# Interface substitutions in a nanobody directed at ribosomal protein uL22

## Target and site

The target was the large ribosomal subunit protein uL22 from a Verrucomicrobiota bacterium, possibly a single domain of it. Proteins of this family help line the tunnel through which new polypeptides leave the ribosome. The binder was a nanobody, a single antibody domain with three variable loops (CDR1 to CDR3) on a conserved framework. Both structures and outcomes were computed, and no affinity was measured in the laboratory. Residues are numbered sequentially along each chain shown.

Target sequence: MQVHAITKNVHMSAQKMREVVRQIQGLPALRAQAVLEVVPRKGARVVAKTLKSAIANAEDLKTHHKEYSDLDTDHLVIKEAVAQTASTQKRFTPKARGSAGPILKRSCHVKIVLSDNKNHEQELQ

Starting nanobody sequence: EVQLVESGGGLVQAGGSLRLSCAASGSISTIYQSRWYRQAPGKQRELVASILSNGYTDYVDSVKGRFTISRDNAENTLYLQMNSLKPEDTAVYYCWDEFRNRNYDDYWGQGTQVTVSS

Predicted structure:
Amino acid sequence: MQVHAITKNVHMSAQKMREVVRQIQGLPALRAQAVLEVVPRKGARVVAKTLKSAIANAEDLKTHHKEYSDLDTDHLVIKEAVAQTASTQKRFTPKARGSAGPILKRSCHVKIVLSDNKNHEQELQ
Amino acid sequence: EVQLVESGGGLVQAGGSLRLSCAASGSISTIYQSRWYRQAPGKQRELVASILSNGYTDYVDSVKGRFTISRDNAENTLYLQMNSLKPEDTAVYYCWDEFRNRNYDDYWGQGTQVTVSS
Repeated sequence: MQVHAITKNVHMSAQKMREVVRQIQGLPALRAQAVLEVVPRKGARVVAKTLKSAIANAEDLKTHHKEYSDLDTDHLVIKEAVAQTASTQKRFTPKARGSAGPILKRSCHVKIVLSDNKNHEQELQ
Repeated sequence: EVQLVESGGGLVQAGGSLRLSCAASGSISTIYQSRWYRQAPGKQRELVASILSNGYTDYVDSVKGRFTISRDNAENTLYLQMNSLKPEDTAVYYCWDEFRNRNYDDYWGQGTQVTVSS
């Protein structure tokens, strides 16, 4: 079974964010949280928050949705951690001496997909 | 306020053993998870091992089979048993606790030096 969370419109380029999410690909979710605690990148806090949201979503689904009652929330693995380019804003900074120059403000979306890597269609005997 | 105090560090020969302790004081009934980190000279701090309140443990590959994380719930003390020590294990070791309160507050210890001589 899979569960995800997305943080949209993070004020950081997708290229910079990929340096963070690459470090947690394929890790157990709990190990990824521990790793992100000490990653010396600004984006690590955003990725950690997104991961915490994905774990909370998994726990909520297990508790409140019959289809997810067998989800193994103690052994979640990061199936996918990606940063996707979002819209780019142009801004003009006023200047005292001349015309404003364009400023590009990059943003990205952070998506984390968790899986327990199990088939949950097996019947109990 | 919670305070974490590490002890048990020191100098040991390669192949030797040490047991690190981390005693938590102030608020002991709500620990959610605990971890050991280490920082070698000139390197970034890295995870060593984790333990959850339900007893689930996790180890980085470089210490798996040699190190054991455990917790004494009665004394609220975190342990790291380190066996078959190597010079590469030389570092300052830090404990880290996260509490199951509204904010999931986390705390760091001050660190204890472990030096493994060849």

In the starting model, the nanobody covered a largely helical patch of the target. Target L30, A34 and V38 supplied nonpolar surface, R31 and E37 supplied charge, and P40 and H75 lay in nearby loops. CDR2 contributed L52 and Y56 against target L30, with Y56 also touching H75, while D58 formed a salt bridge with target R31. The backbone of Y59 hydrogen-bonded to the same arginine. From CDR1, R35 lay against target A34. Framework residue Y37 hydrogen-bonded to the backbone of A34, and R45, L47 and W108 added nonpolar contact. In CDR3, D106 sat close to target E37, a residue of like charge.

## Y56M with D106W

In the Y56M/D106W mutant, recognition of the target was predicted to be poorer than in the incumbent, here the starting design. Y56 in CDR2 had rested on target L30 and H75, and D106 in CDR3 had faced E37. The model gave no dependable placement for either new side chain. One possible reason is that tryptophan, though it removed the like charge, offered E37 no opposite charge. The two effects cannot be separated, and neither substitution was kept.

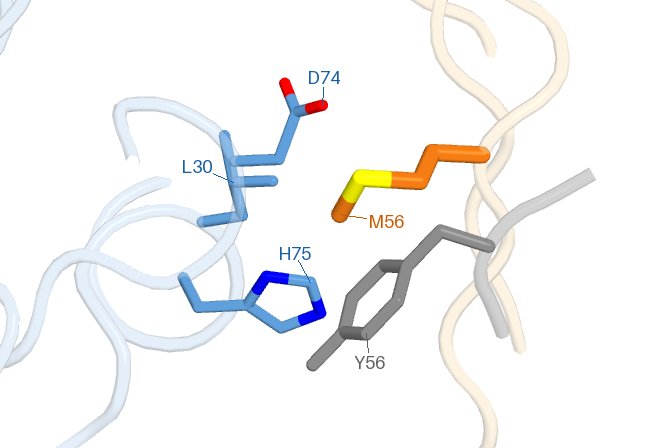
Close-up of Y56M, with the old side chain in gray, the new one in orange, and target residues L30, D74 and H75 in blue. Throughout, dashed lines are the polar contacts of just the one model drawn; the text goes by what most predictions agree on, which may be fewer bonds.

## R35M with D58E

Computationally, the binder carrying R35M and D58E bound far less favorably than the incumbent. R35 had lain against target A34, and D58 had held a salt bridge with target R31. Glutamate keeps the negative charge but is longer, and methionine discards the positive charge of arginine. Either change could have disturbed a fitted contact, but the mutant's pose was too uncertain to show which mattered. The starting design was retained.

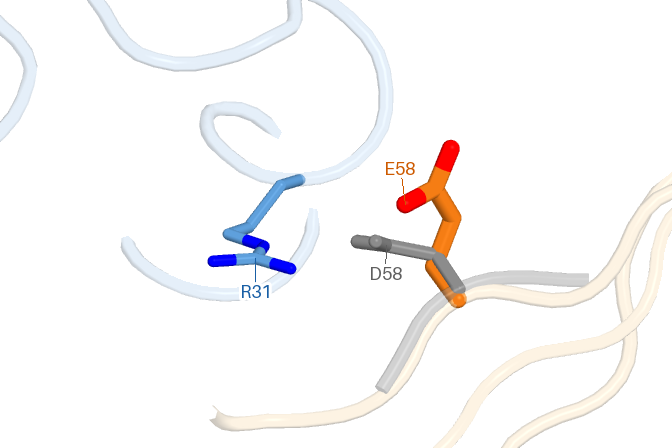
Close-up of D58E, laid onto the earlier design's pose, with target residue R31.

## R35H with D58N

The predicted binding call for R35H with D58N was a loss, and a large one. The same two positions were involved: R35 against target A34, and D58 paired with target R31. Asparagine is close to aspartate in size but carries no negative charge, so the salt bridge could not have survived as such. That is a plausible contributor, although histidine at position 35 changed at the same time and the new contacts were not resolved. The incumbent did not change.

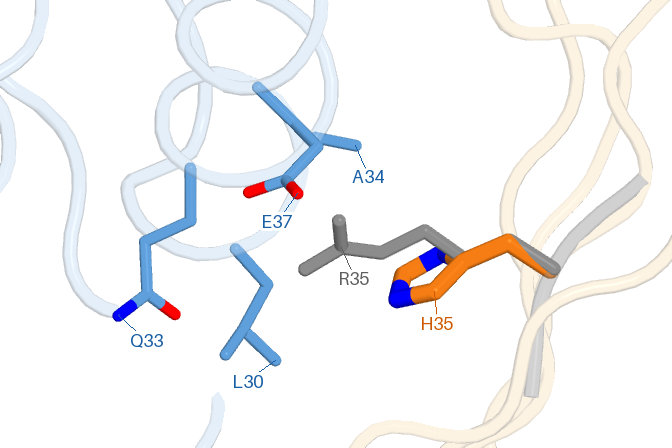
Close-up of R35H, laid onto the earlier design's pose, with target residues L30, Q33, A34 and E37.

## L52F

Provided L52F was present, the binder's hold on the target was expected to loosen markedly. L52, in CDR2, had made nonpolar contact with target L30. Phenylalanine is also nonpolar, so loss of greasy character does not explain the result. Its greater bulk may have been hard to accommodate beside L30, though no reliable pose was available to confirm this. Leucine stayed in place.

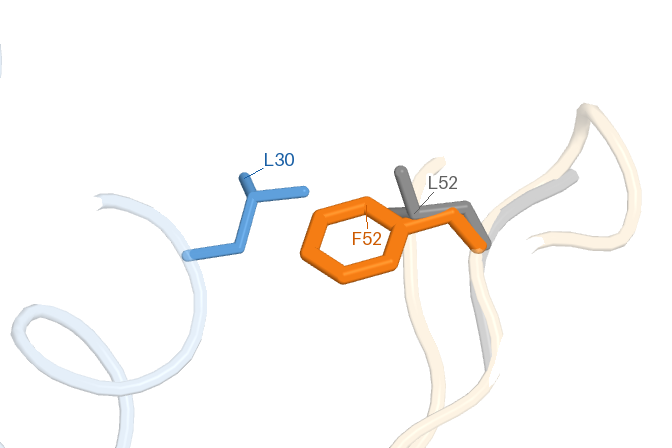
Close-up of L52F, laid onto the earlier design's pose, with target residue L30.

## R35H

As a result of R35H alone, affinity toward the target was predicted to be lost, again by a large margin. This mutant left D58 and its salt bridge partner untouched, so the substitution at position 35 was sufficient by itself for a severe predicted loss. Histidine is shorter than arginine and less reliably charged, and it may not have replaced the arginine's contact with target A34. Its own contacts could not be assigned with confidence. R35 was retained.

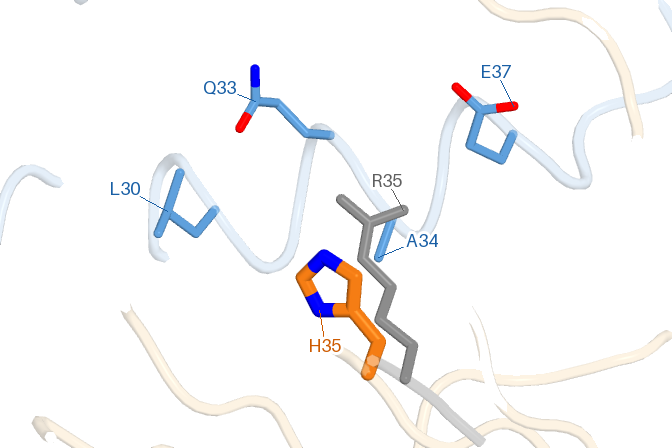
Close-up of R35H with target residues L30, Q33, A34 and E37.

## S53G with N54D

The S53G/N54D mutant was set against the incumbent, and its predicted binding was found to be far inferior. Both residues lie in CDR2. S53 had no steady contact with the target, and N54 only grazed target D74. Aspartate at position 54 would bring a negative charge toward another negative charge, a likely source of repulsion. Glycine may also have made the loop more flexible, so the cause remains shared, and the modelled pose was not dependable. The starting sequence still stood.

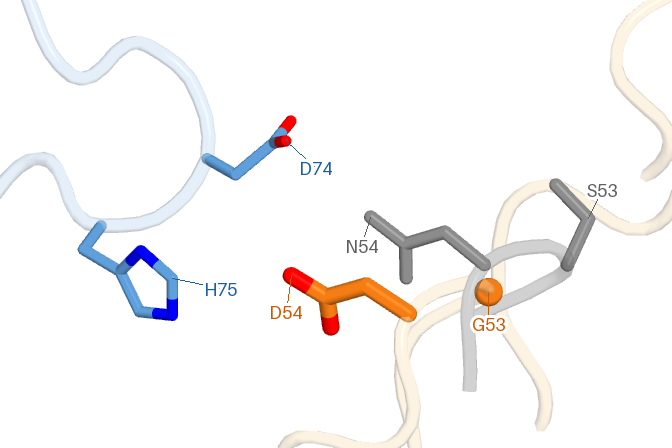
Close-up of S53G and N54D with target residues D74 and H75.

## D106R

In the D106R mutant, recognition of the target was predicted to be greatly improved over the incumbent. The aspartate had been close to target E37 with the same charge. Arginine reversed that relationship, lying against E37 and forming a salt bridge with it. Binder W96, also in CDR3, gained a hydrogen bond to E37. Replacing repulsion with attraction is the simplest explanation, and it seems to have outweighed the new arginine's proximity to the like-charged target R45. D106R was carried forward, making this mutant the incumbent.

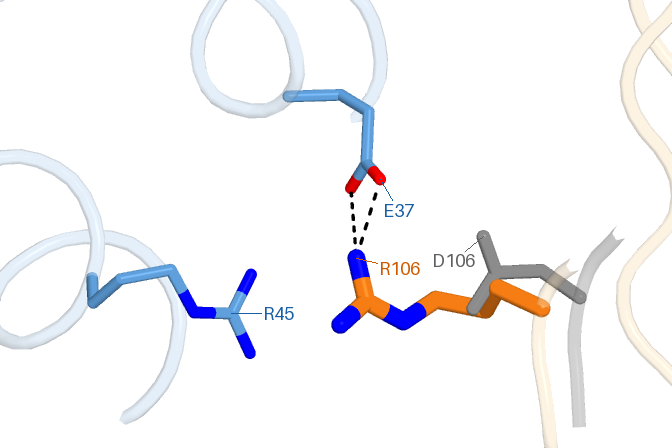
Close-up of D106R with target residues E37 and R45.

## R35M with W96Y

Computationally, the binder carrying R35M and W96Y bound far less favorably than the incumbent. R35 had contacted target A34, while W96 had both hydrogen-bonded to target E37 and lain against it. Tyrosine is aromatic and can also hydrogen-bond, but it is smaller than tryptophan. Methionine lacks arginine's charge. Either loss may have contributed, and the uncertain pose does not separate them. The incumbent with R106 was kept.

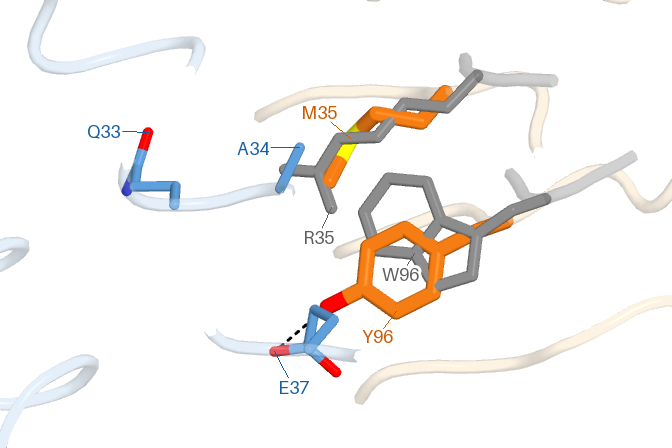
Close-up of R35M and W96Y with target residues Q33, A34 and E37.

## N54K with Y56M

The predicted binding call for N54K with Y56M was a gain. N54 had only grazed target D74, whereas K54 formed a salt bridge with it. At position 56, methionine gave up the tyrosine's contacts with target L30 and H75 and lay against D74 instead. Framework residue Q44 also lost its contact with target P40. The new charge pair offers a reasonable explanation, but the pairing does not show whether Y56M helped, hurt or was neutral. Both substitutions entered the incumbent.

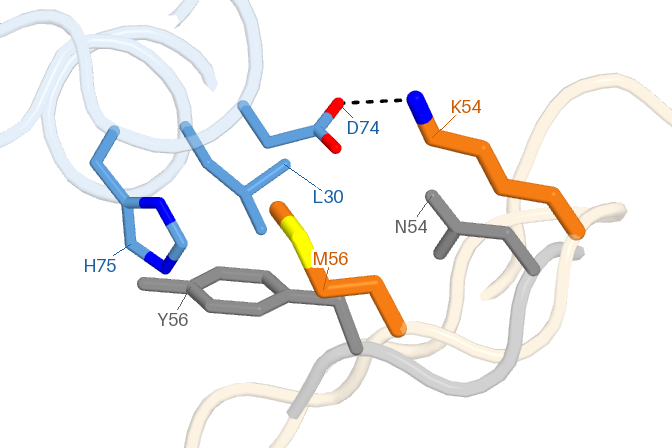
Close-up of N54K and Y56M with target residues L30, D74 and H75.

## Y32T with R106I

Provided Y32T and R106I were present, the binder's hold on the target was expected to loosen. Position 32 had no steady target contact before or after. Isoleucine at position 106 only grazed target E37, so the salt bridge made by R106 disappeared, as did one between binder E98 and target K52. New contacts from Q44 to P40 and from D58 to R31 did not offset the predicted loss. An uncharged side chain facing E37 is a likely weakness, though Y32T was not tested separately. R106 and Y32 were retained.

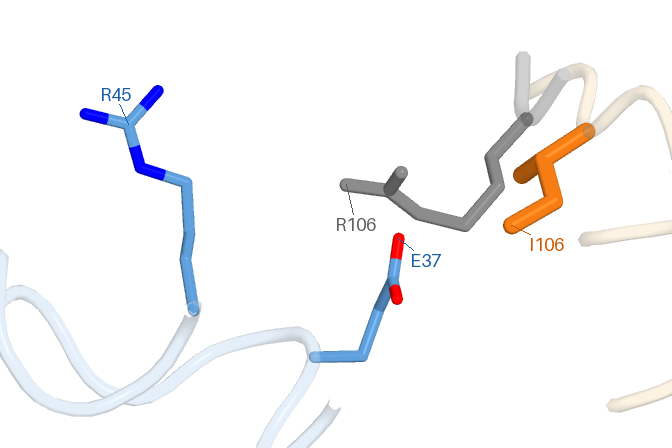
Close-up of R106I with target residues E37 and R45.

## L52T

As a result of L52T, affinity toward the target was predicted to be gained. Threonine kept the contact with target L30 that leucine had made. Elsewhere in CDR2, M56 now reached target H75 and D58 lay against target R31. Threonine is smaller than leucine, and a slimmer side chain may have let the loop settle more closely, although the contacts do not prove it. L52T joined the incumbent.

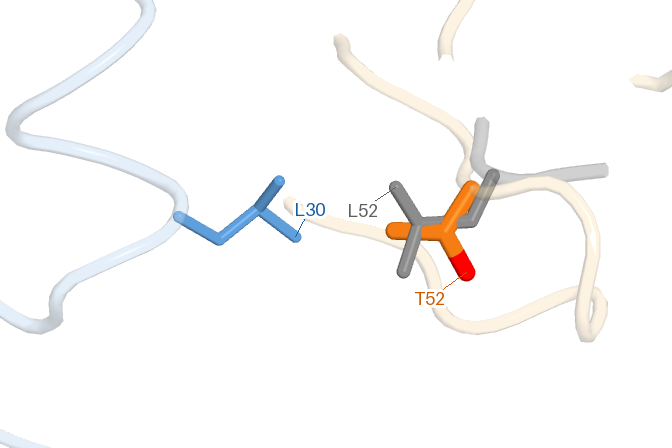
Close-up of L52T with target residue L30.

## K54D

The K54D mutant was set against the incumbent, and its predicted binding was found to be far inferior. K54 had formed a salt bridge with target D74, whereas D54 placed like charge near it. Contacts from R35 to target Q33, S50 to L30 and M56 to H75 were lost as well. As a lone substitution, this ties the predicted loss to position 54, with charge reversal the probable cause. K54 was kept.

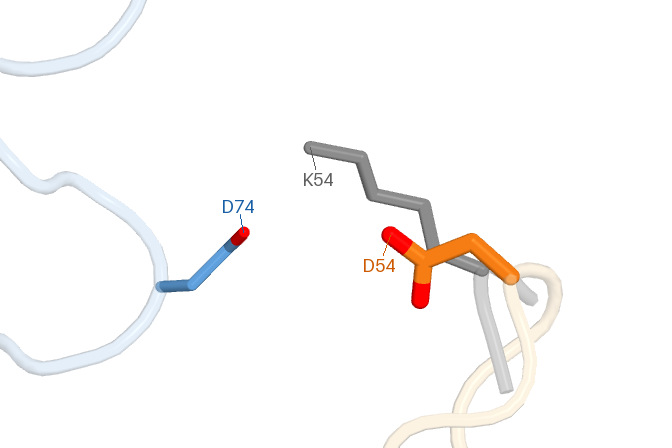
Close-up of K54D with target residue D74.

## T52S with R106L

In the T52S/R106L mutant, recognition of the target was predicted to be much poorer than in the incumbent. S52 no longer had a steady contact with target L30, and L106 only grazed target E37 where R106 had formed a salt bridge. R35 lost its contact with target Q33, and S50 and D58 lost theirs with L30. Leucine's lack of charge probably contributed, but the smaller serine may have done so too. T52 and R106 both stayed.

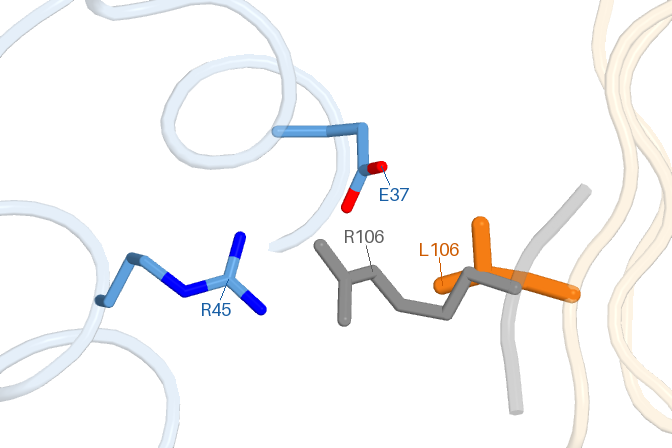
Close-up of R106L with target residues E37 and R45.

## T30R with R106D

Computationally, the binder carrying T30R and R106D bound far less favorably than the incumbent. Position 30 in CDR1 had no steady target contact with either residue. D106 still touched target E37, but with like charge in place of the salt bridge. W108 gained contact with E37, while R35 lost Q33, and S50 and D58 lost L30. Renewed repulsion at E37 is the likeliest reason, although T30R cannot be excluded. The incumbent was unchanged.

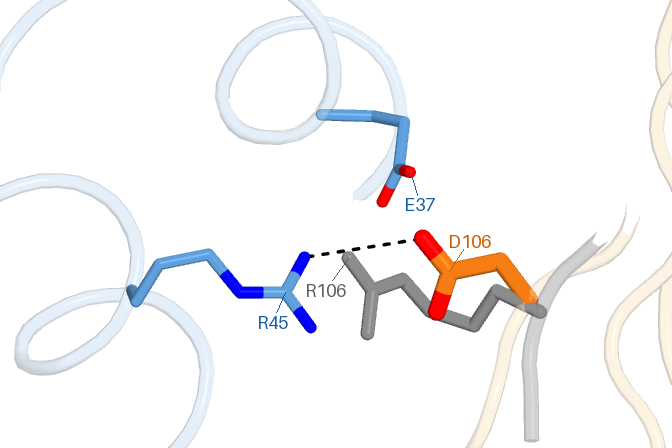
Close-up of R106D with target residues E37 and R45.

## R35K

The predicted binding call for R35K was a loss. In the incumbent, R35 lay against target Q33 and A34; K35 kept A34 but not Q33. Lysine retains the positive charge, so charge alone does not appear sufficient here. Arginine's larger, flatter end group may cover this surface better. R35 was retained.

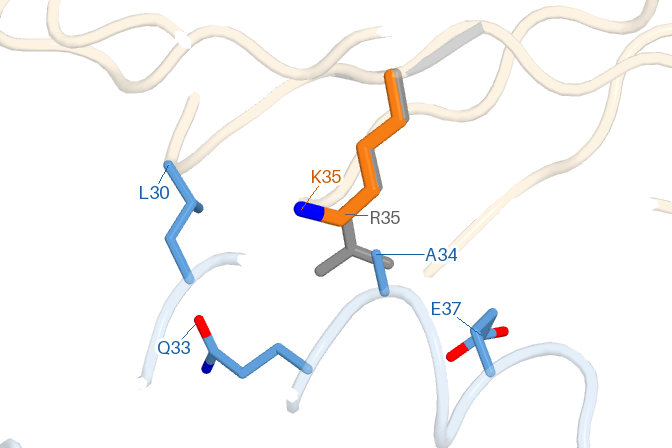
Close-up of R35K with target residues L30, Q33, A34 and E37.

## Final design

The best design overall carried L52T, N54K, Y56M and D106R, and its predicted binding was far better than that of the starting nanobody.

Final nanobody sequence: EVQLVESGGGLVQAGGSLRLSCAASGSISTIYQSRWYRQAPGKQRELVASITSKGMTDYVDSVKGRFTISRDNAENTLYLQMNSLKPEDTAVYYCWDEFRNRNYDRYWGQGTQVTVSS

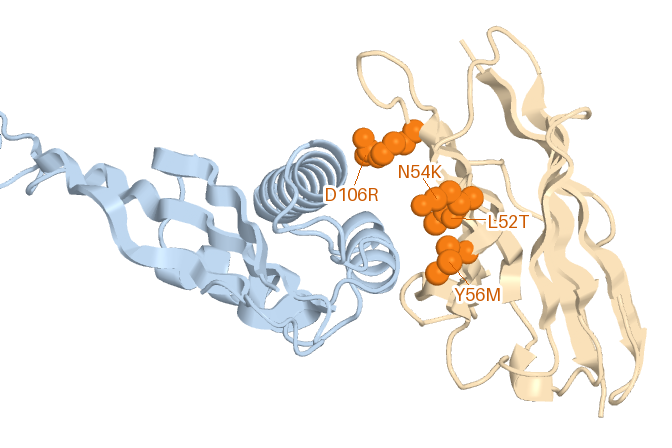
The whole final complex, with the target in pale blue, the binder in pale orange, and the side chains that differ from the start as orange spheres.

## What this target wants from a binder

The predictions favor matching the target's charges. Opposite target E37, position 106 should be positively charged: arginine gave the large predicted gain, while every uncharged or negative alternative accompanied a loss, though always beside another substitution. Opposite target D74, position 54 favors lysine, and K54D alone was strongly disfavored.

At position 35, the predictions favor arginine itself. Histidine alone and lysine alone were both predicted to weaken binding, so neither a shorter side chain nor positive charge by itself was an adequate substitute. Near target L30, position 52 favors a compact side chain that still makes contact. Threonine was preferred to leucine, and phenylalanine was strongly disfavored; serine lost the contact, but its effect was not isolated.

Other advice is less certain. D58, paired with target R31, and W96, bonded to target E37, are sensible to preserve, yet their replacements were tested only alongside changes at R35. M56 belongs to the best design, but its own contribution is unknown. Framework residues Y37, R45, L47 and W108 supply much of the contact around target A34 and V38 and were never varied, so keeping them is the cautious choice. Above all, the predictions advise against placing negative charge beside E37 or D74.